# Mutations in a minibinder against a Bacteroidota octanoyltransferase

The starting design was a 90-residue helical minibinder, modelled with its first and third helices against an octanoyltransferase from Bacteroidota. All structures and binding outcomes described here were computed, not measured.

Target: MESFRYHDLGRIAYADALEYQTAAFEVLLDAKATGKKEDNQLFFCEHLPVLTIGKSGKDSNLLIPEETLRERGVSFYHINRGGDITYHGPGQITGYPVFDLEYWNLGLKQYIHMLEETIIRFLSLYDLKGERLEGATGVWLDPEVPGRARKICAIGVKSSRFVTMHGFALNINTDLSYFSLINPCGFTDKGVTSLAMELGVPQDFELAKSQLRSIFMEIFA

Starting design: MFSASQRRVLSALAEIWITLLLRRSGLSDGVQARVRRRLERKVERFLRRLSRASAGSSESEEEIRRRSSRSLRRFVRRQYRREVRRARRQ

A model of the two together, with the target as the first chain:
């Protein structure tokens, strides 16, 4: 039996993917409550443009009116999770590991570390040094260089009894101008980037997904 | 027609939904197994119908997938309710 099942959902609305991961999350929770085993699931997708704001997010973190979002074709959702505002859209690999961490004997901090490691190894295929930044979950480039710290992958998870949902958003060919619509945690002294921006040309999105999937399979074996 | 990849994704989603519904049904394990088998057969037939209905469509592959996924979810819920009622009468 594989440690997890993989699904590439393709380009999909945020609400639809949320429904799928919620169902998988509830299957694992229910199975755990009754001592039964069910499969861990990994969903990759690419969202239509969307901003999401979590339970502890502030209206001030959205920098423009919601009417302007609709005019630009950007969906907006308040979601009942911890955390701040973020962006998903075309060119971004969004990944949702719905895992029972006890399969690997992991705590939540170890899990986040392994997600970061996955992205760091992916970046090394492109000769980029991804790094962790203390106090700011995600994968960064040049985090200790003043004025240059820039996030390439946002990581935000939720767990209940070691079952996870949500996950990561890795910028490959992402239109980074959408991040100017929000003030994410870490304020304005830190930027965002993408693989395409770092390498100077658009990247092969399907190849990037395939490479990332392979690294996931190695790390979460 | 669905690609093989699309068919696998839709089947996996149906499996997840059926599992969740049955685990919450209150039915015994034996009854759940029988209901699951019936639901799986119904899903197979339904996916064949959706695949045929998408042939010649002007919609993109993505649009077909979204619409098919929503239709499948609704179908699974309806058939689940019917099968549970049937099982409880027996």
């Amino acid at each position: 039996m594989e440690s997890f099942r993989y699904h590439d959902l393709g380009r999909i609305a945020y609400a639809d993917a949320l429904e799928y991961q919620t169902a998988a999350f509830e299957v694992l929770l229910d199975a755990k409550a009754t001592g039964k085993k069910e499969d861990n699931q990994l969903f990759f997708c690419e969202h239509l443009p969307v901003l999401t704001i979590g339970k502890s997010g502030k209206d001030s973190n959205l920098l423009i009116p919601e009417e302007t979002l609709r005019e630009r074709g950007v969906s907006f959702y308040h979601i009942n999770r911890g955390g701040d505002i973020t962006y998903h859209g075309p060119g971004q690999i969004t990944g949702y590991p719905v895992f029972d961490l006890e399969y690997w004997n992991l705590g939540l901090k170890q899990y986040i570390h392994m997600l970061e490691e996955t992205i760091i190894r992916f970046l090394s295929l492109y000769d980029l040094k991804g790094e962790r930044l203390e106090g700011a979950t995600g994968v960064w480039l040049d985090p200790e260089v003043p004025g240059r710290a820039r996030k390439i992958c946002a990581i935000g998870v939720k767990s209940s009894r070691f079952v996870t949902m949500h996950g990561f958003a890795l910028n490959i060919n992402t239109d980074l101008s959408y991040f100017s619509l929000i003030n994410p945690c870490g304020f304005t002294d830190k930027g965002v980037t993408s693989l395409a921006m770092e390498l100077g040309v658009p990247q092969d999105f399907e190849l990037a997904k395939s490479q990332l999937r392979s690294i996931f399979m190695e790390i979460f074996a | 027609m669905f690609s093989a990849s699309q068919r696998r994704v839709l089947s996996a989603l149906a499996e997840i939904w059926i599992t969740l519904l049955l685990r919450r049904s209150g039915l015994s394990d034996g009854v759940q197994a029988r209901v699951r088998r019936r639901l799986e057969r119904k899903v197979e037939r339904f996916l064949r119908r959706l695949s045929r209905a998408s042939a010649g469509s002007s919609e993109s592959e993505e649009e077909i997938r979204r619409r098919s996924s929503r239709s499948l979810r609704r179908f699974v819920r309806r058939q689940y309710r019917r099968e549970v009622r049937r099982a409880r009468r027996q």

On the binder's first helix, Leu13, Ile16 and Leu20 lay along the target helix running through Tyr20, Ala23 and Val27. Binder Glu15, Arg24 and Arg73 formed salt bridges around this patch. Below, mutated residues belong to the binder and their contact partners to the target.

## R23Q, R24Q and R73K

Arg23 hydrogen-bonded to target Thr34 and the Asp30 backbone, Arg24 paired with Glu26 and Asp30, and Arg73 with Glu19. The variant was predicted to bind more weakly than the starting design. Lys73 kept its salt bridge and Gln23 reached Val27 and Asp30, but Gln24 had no stable partner, suggesting a cost to leaving the acidic pair uncompensated.

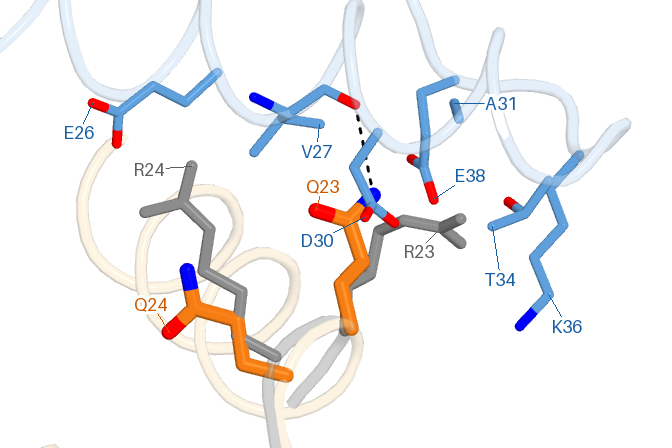
R23Q and R24Q near target Glu26, Val27 and Asp30, with old side chains gray, new ones orange and target residues blue. Here and below, any dashes link polar atoms that lie close in one sampled model; the text follows the consensus of the predictions, so the two can differ.

## L20E

Leu20 rested on target Glu26 and Val27. Its mutation amounted to a large downgrade in predicted binding. No reliable pose emerged, probably because glutamate brought a negative charge to a greasy contact beside Glu26 and Asp30.

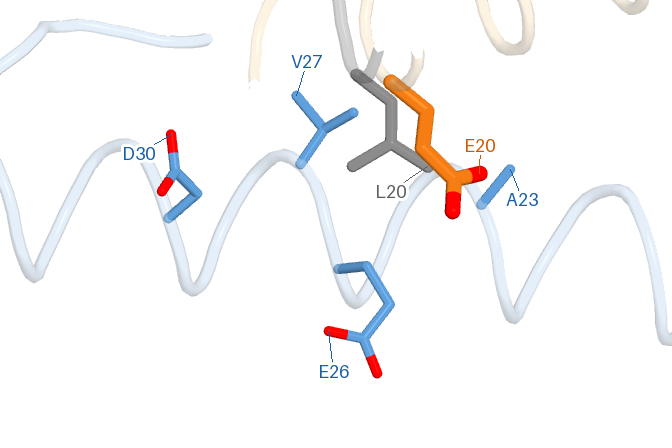
L20E with target Ala23, Glu26, Val27 and Asp30.

## I16L and L20A

Ile16 covered target Ala23, Ala24 and Phe43, next to Leu20 on Val27. Computed affinity came out far behind the starting design. The binder could not be placed with confidence; reshaping one side chain while shortening its neighbor may have loosened the central packing.

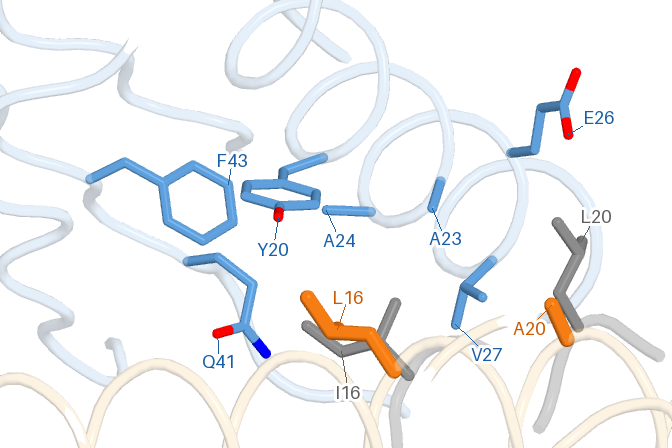
I16L and L20A with target Ala23, Ala24, Val27 and Phe43.

## A12V and R66S

Ala12 only grazed target Arg5 and His7, as Arg66 did Asp16. Predicted affinity was essentially unaltered. Val12 packed against His7 and Ser66 hydrogen-bonded to Asp16, without evident benefit, and neither was kept.

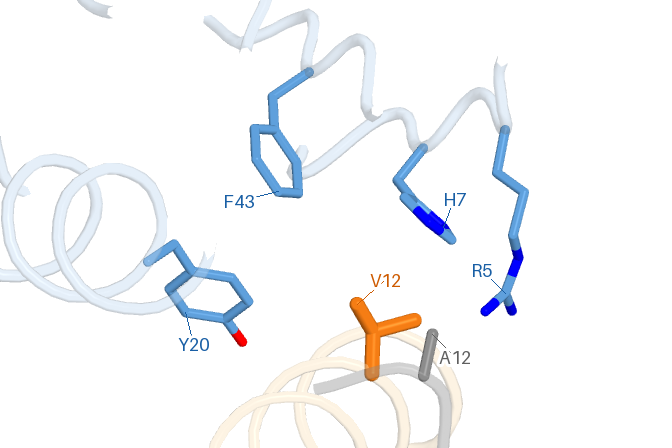
A12V with target Arg5 and His7.

## L20V, R24H and R65Y

Leu20 and Arg24 shared target Glu26, while Arg65 hydrogen-bonded to the Leu9 backbone. The effect on modelled binding was strongly negative. The pose became uncertain, plausibly because valine has less reach and histidine little charge, though no mutation was isolated.

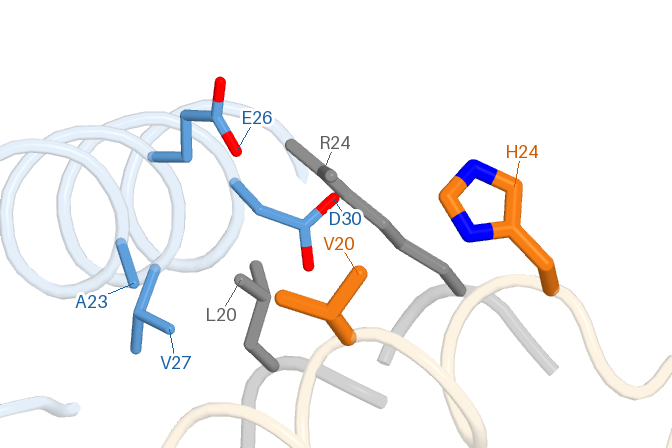
L20V and R24H with target Glu26, Val27 and Asp30.

## A12V and I16V

Ala12 sat at the interface margin, and Ile16 on target Ala23, Ala24 and Phe43. In the model, the variant performed far worse than the starting design. It had no dependable pose. A12V had been tolerated earlier, so suspicion fell on the shortened side chain at position 16.

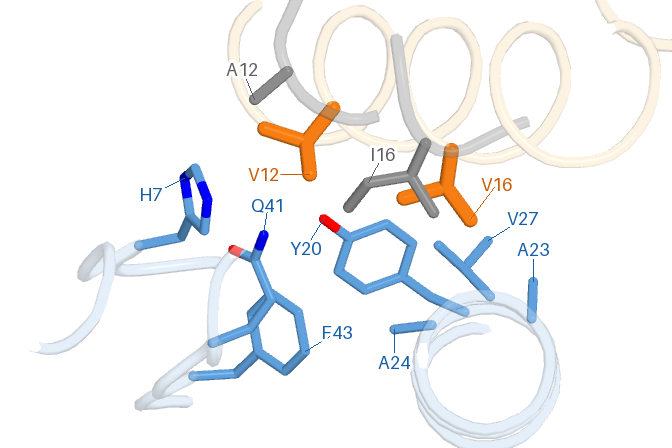
I16V and A12V with target His7, Ala23, Ala24 and Phe43.

## I16L, R23H and R73K

Ile16 reached target Phe43, Arg23 lay against Ala31 and Lys36, and Arg73 paired with Glu19. Much weaker binding was predicted. His23 hydrogen-bonded to Asp30 and Glu38, but Leu16 lost Phe43 and Lys73 scarcely met Glu19. These losses may have outweighed the new bonds.

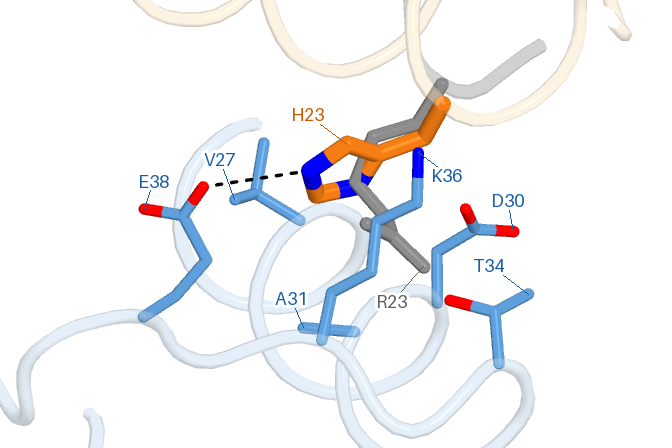
R23H with target Asp30, Ala31, Lys36 and Glu38.

## I16L, L20S and R23F

Ile16 and Leu20 covered the target's nonpolar patch, with Arg23 beyond them at Asp30 and Thr34. The combination was a predicted downgrade. The binder shifted: Leu16 spread toward Tyr20 and Val27, Ser20 hydrogen-bonded to Asp30, and Phe23 packed on Ala31 and Lys36. Salt bridges to target Arg5 and Glu26 disappeared, a likely cost of the move.

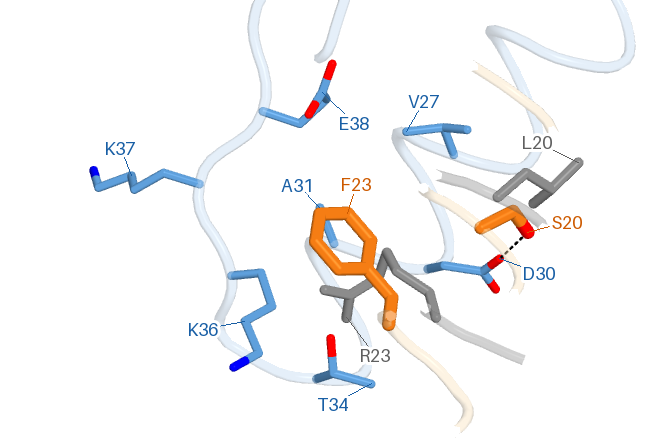
R23F and L20S with target Val27, Asp30, Ala31 and Lys36.

## L13V and I16V

Leu13 packed against target Tyr20, one turn from Ile16 on Ala23 and Ala24. Predicted affinity fell far behind the starting design. No convincing pose was found, consistent with shorter side chains underfilling the interface center.

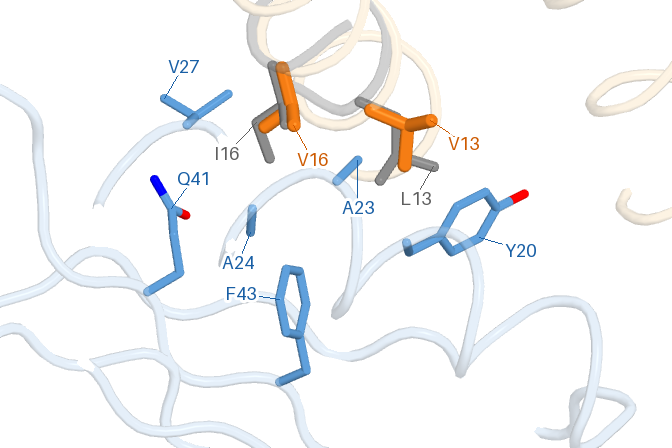
I16V and L13V with target Tyr20, Ala23, Ala24 and Phe43.

## L13V, R24D and R65M

Leu13 touched target Tyr20, Arg24 bridged Glu26 and Asp30, and Arg65 bonded to the Leu9 backbone. Modelled affinity was compromised. Val13 still reached Tyr20, but Asp24 and Met65 made no lasting contact. Reversing the charge opposite the acidic pair probably contributed.

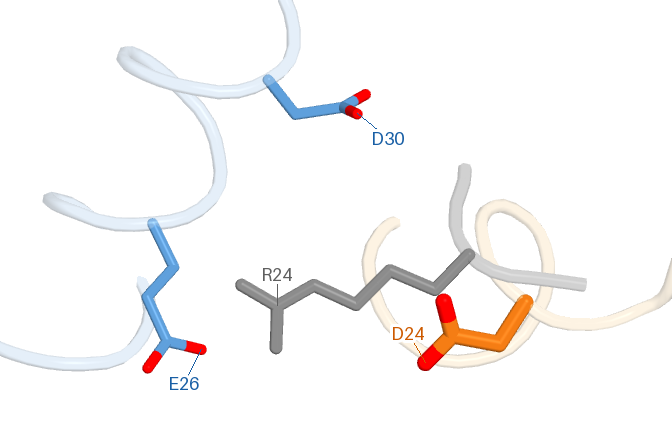
R24D with target Glu26 and Asp30.

## A33E and R73K

Ala33, on the second helix, had no consistent target contact, whereas Arg73 paired with Glu19. The predicted effect was neutral. Glu33 stayed clear of the target and Lys73 preserved the salt bridge. Neither was kept.

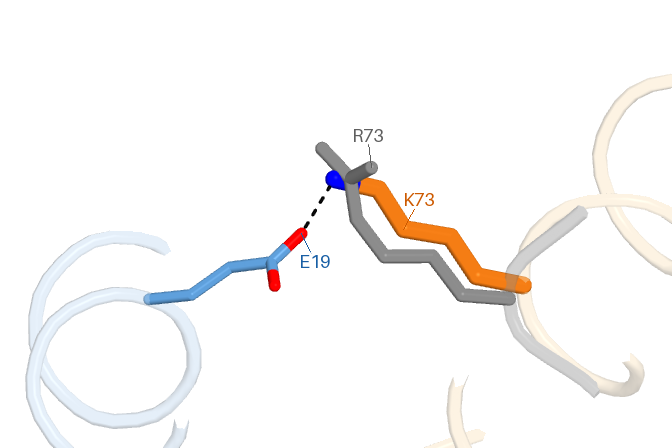
R73K with target Glu19.

## R65H and S69I

Arg65 hydrogen-bonded to the target's Leu9 backbone, and Ser69 to Tyr20. The variant performed better than the starting design in the model and became the best design so far. His65 retained the Leu9 bond, while Ile69 packed on Ile12 and Tyr20 and bonded to Tyr20 through its backbone. Binder Trp17 also gained Ala23, and Glu62 paired with Arg11. Added nonpolar burial was a plausible cause, though the mutations were not separated.

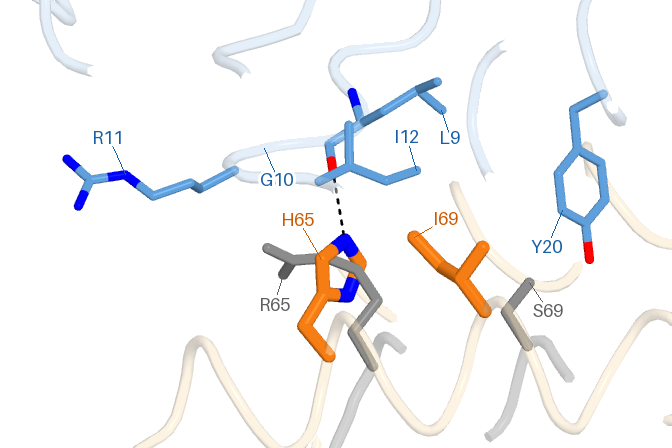
S69I and R65H with target Leu9, Ile12 and Tyr20.

## R66K and R70K

In the updated design, Arg66 lay against target Arg11, Ile12 and Leu48, and Arg70 paired with Asp16. This variant was expected to bind much more weakly than the best design so far. Lys66 merely brushed Asp16, Lys70 disengaged, and binder Ile16 lost Phe43. Conserving charge was apparently insufficient to hold these contacts.

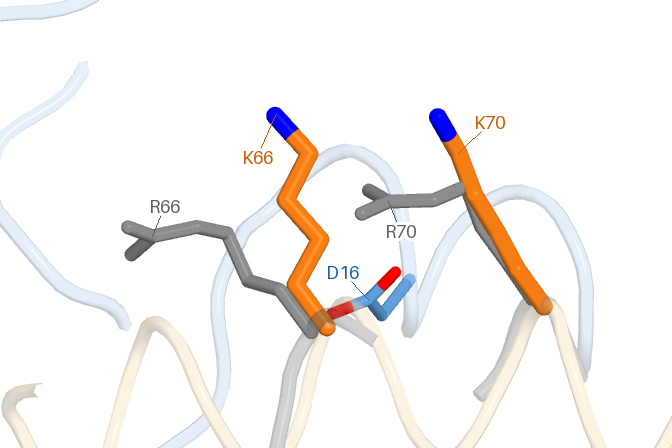
R66K and R70K with target Asp16, the old binder laid onto the new pose.

## V9N

Val9 packed against target Leu9. The mutation was a predicted upgrade and was carried forward. Asn9 kept that contact, hydrogen-bonded to the Asp8 backbone, and engaged Tyr20 through packing and its own backbone. Binder His65 also bonded to Tyr20. An amide can satisfy exposed backbone groups that valine cannot, which probably offset lost packing elsewhere, including that of binder Ile16 on Phe43.

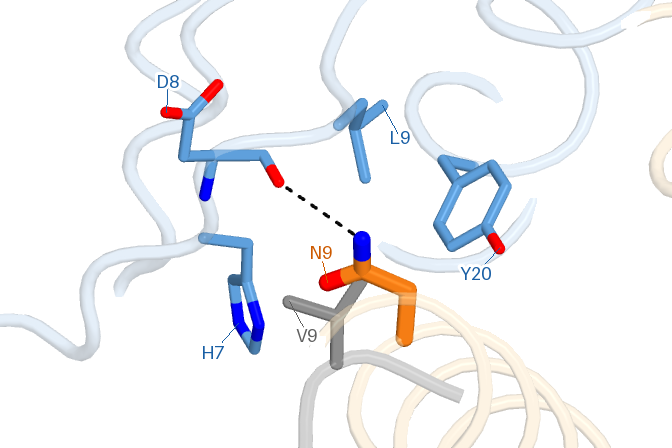
V9N with target Asp8, Leu9 and Tyr20.

## L20Y

Leu20 still rested on target Glu26 and Val27. Computed affinity came out behind the best design so far. Tyrosine added contact with Ala23, but binder Asn9 lost its hold on Leu9 and Tyr20, suggesting that the substitution disturbed the helix's seating.

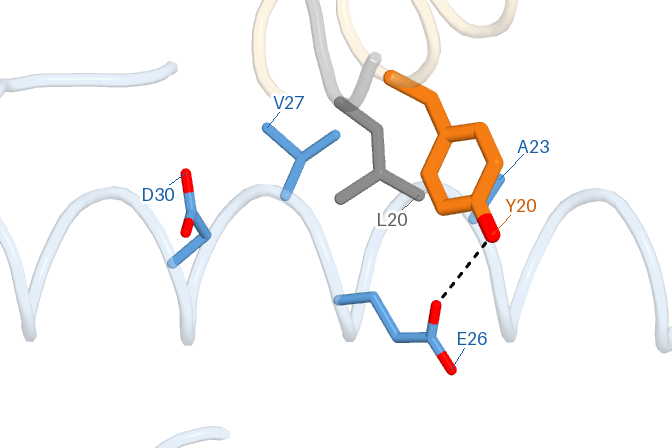
L20Y with target Ala23, Glu26 and Val27.

## R73Q

Arg73 formed a salt bridge with target Glu19. Predicted affinity was about the same after mutation. Gln73 hardly reached Glu19, implying that this bridge contributed little. Arginine was retained.

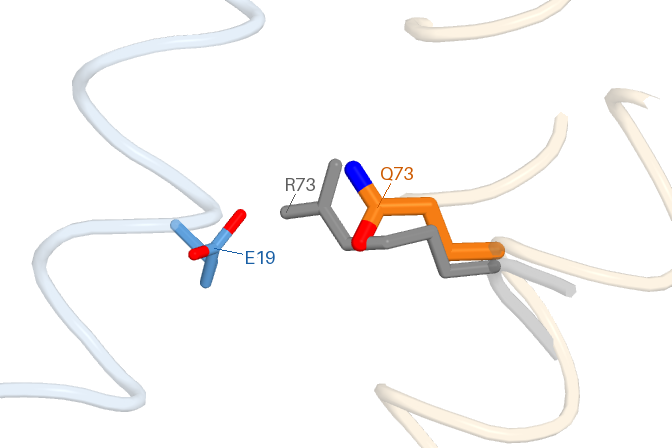
R73Q with target Glu19.

## R23S, E62V and R66S

Arg23 now paired with target Glu38 while lying against Ala31 and Lys36. Glu62 packed on Arg11 and Leu48, and Arg66 paired with Asp16. The effect on modelled binding was positive, and all three mutations were carried forward. Ser23 hydrogen-bonded to Asp30, Ser66 to Asp16, and Val62 kept the existing packing. Removing a positive charge beside Lys36 and placing a nonpolar group on Leu48 may have helped, but individual contributions were unresolved.

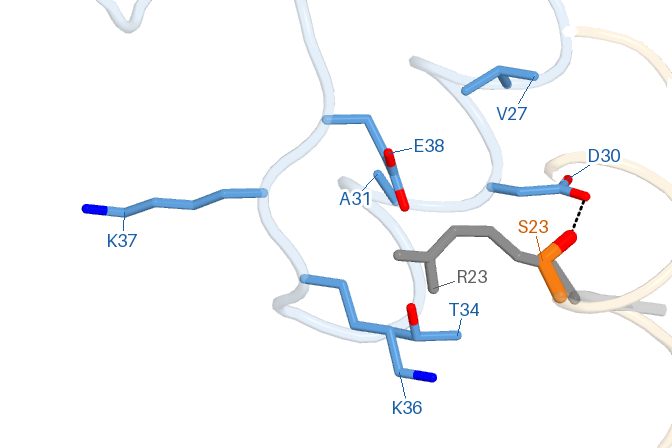
R23S with target Asp30, Lys36 and Glu38.

## L20F

Leu20 lay on target Glu26 and Val27. In the model, the variant performed on par with the best design so far. Phe20 extended to Asp30, perhaps balancing the loss of binder Arg24's bridge to Glu26 and binder Asp29's to Lys36. Leucine was retained.

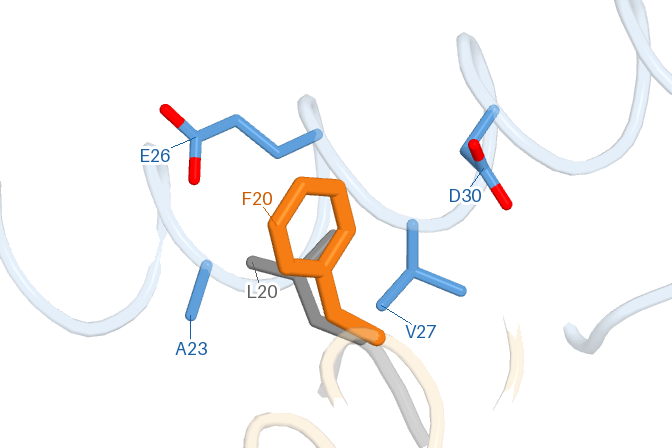
L20F with target Glu26, Val27 and Asp30.

## The overall best design

The best design combined V9N, R23S, E62V, R65H, R66S and S69I. It had a confidently modelled interface and was predicted to bind far better than the starting design.

Final design: MFSASQRRNLSALAEIWITLLLSRSGLSDGVQARVRRRLERKVERFLRRLSRASAGSSESEVEIHSRSIRSLRRFVRRQYRREVRRARRQ

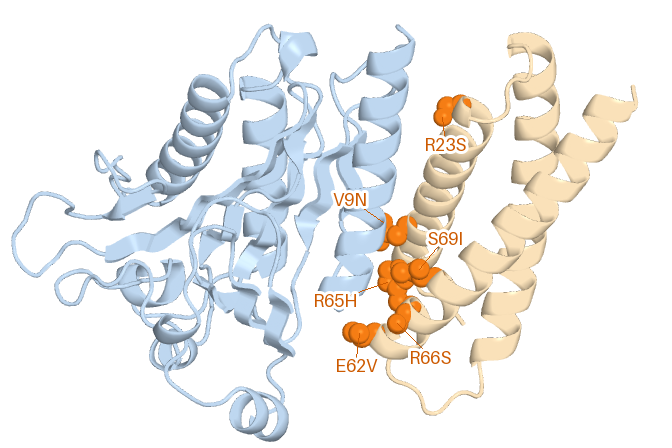
The final complex, with the target pale blue, the binder pale orange and side chains differing from the start as orange spheres.

## What the target wants from a binder

The predictions favored a nonpolar center, with binder Leu13, Ile16 and Leu20 covering target Tyr20, Ala23, Ala24 and Val27. Every variant replacing Ile16 fared worse, although each carried other mutations. Position 20 accepted leucine or phenylalanine, but not glutamate or tyrosine, and smaller residues there appeared only in poorer variants.

Around this center, the models favored asparagine at position 9 for the target's Asp8 backbone, and His65 with Ile69 near target Ile12, Asp16 and Tyr20. Serines at 23 and 66, facing target Asp30 and Asp16, were favored together with Val62 against Leu48.

Charge appeared to matter unevenly. The predictions supported keeping Arg24 opposite target Glu26 and Asp30, whereas position 73 tolerated lysine or glutamine. They argued against shrinking the central side chains, placing acids opposite the acidic pair, and exchanging Arg66 and Arg70 together for lysine.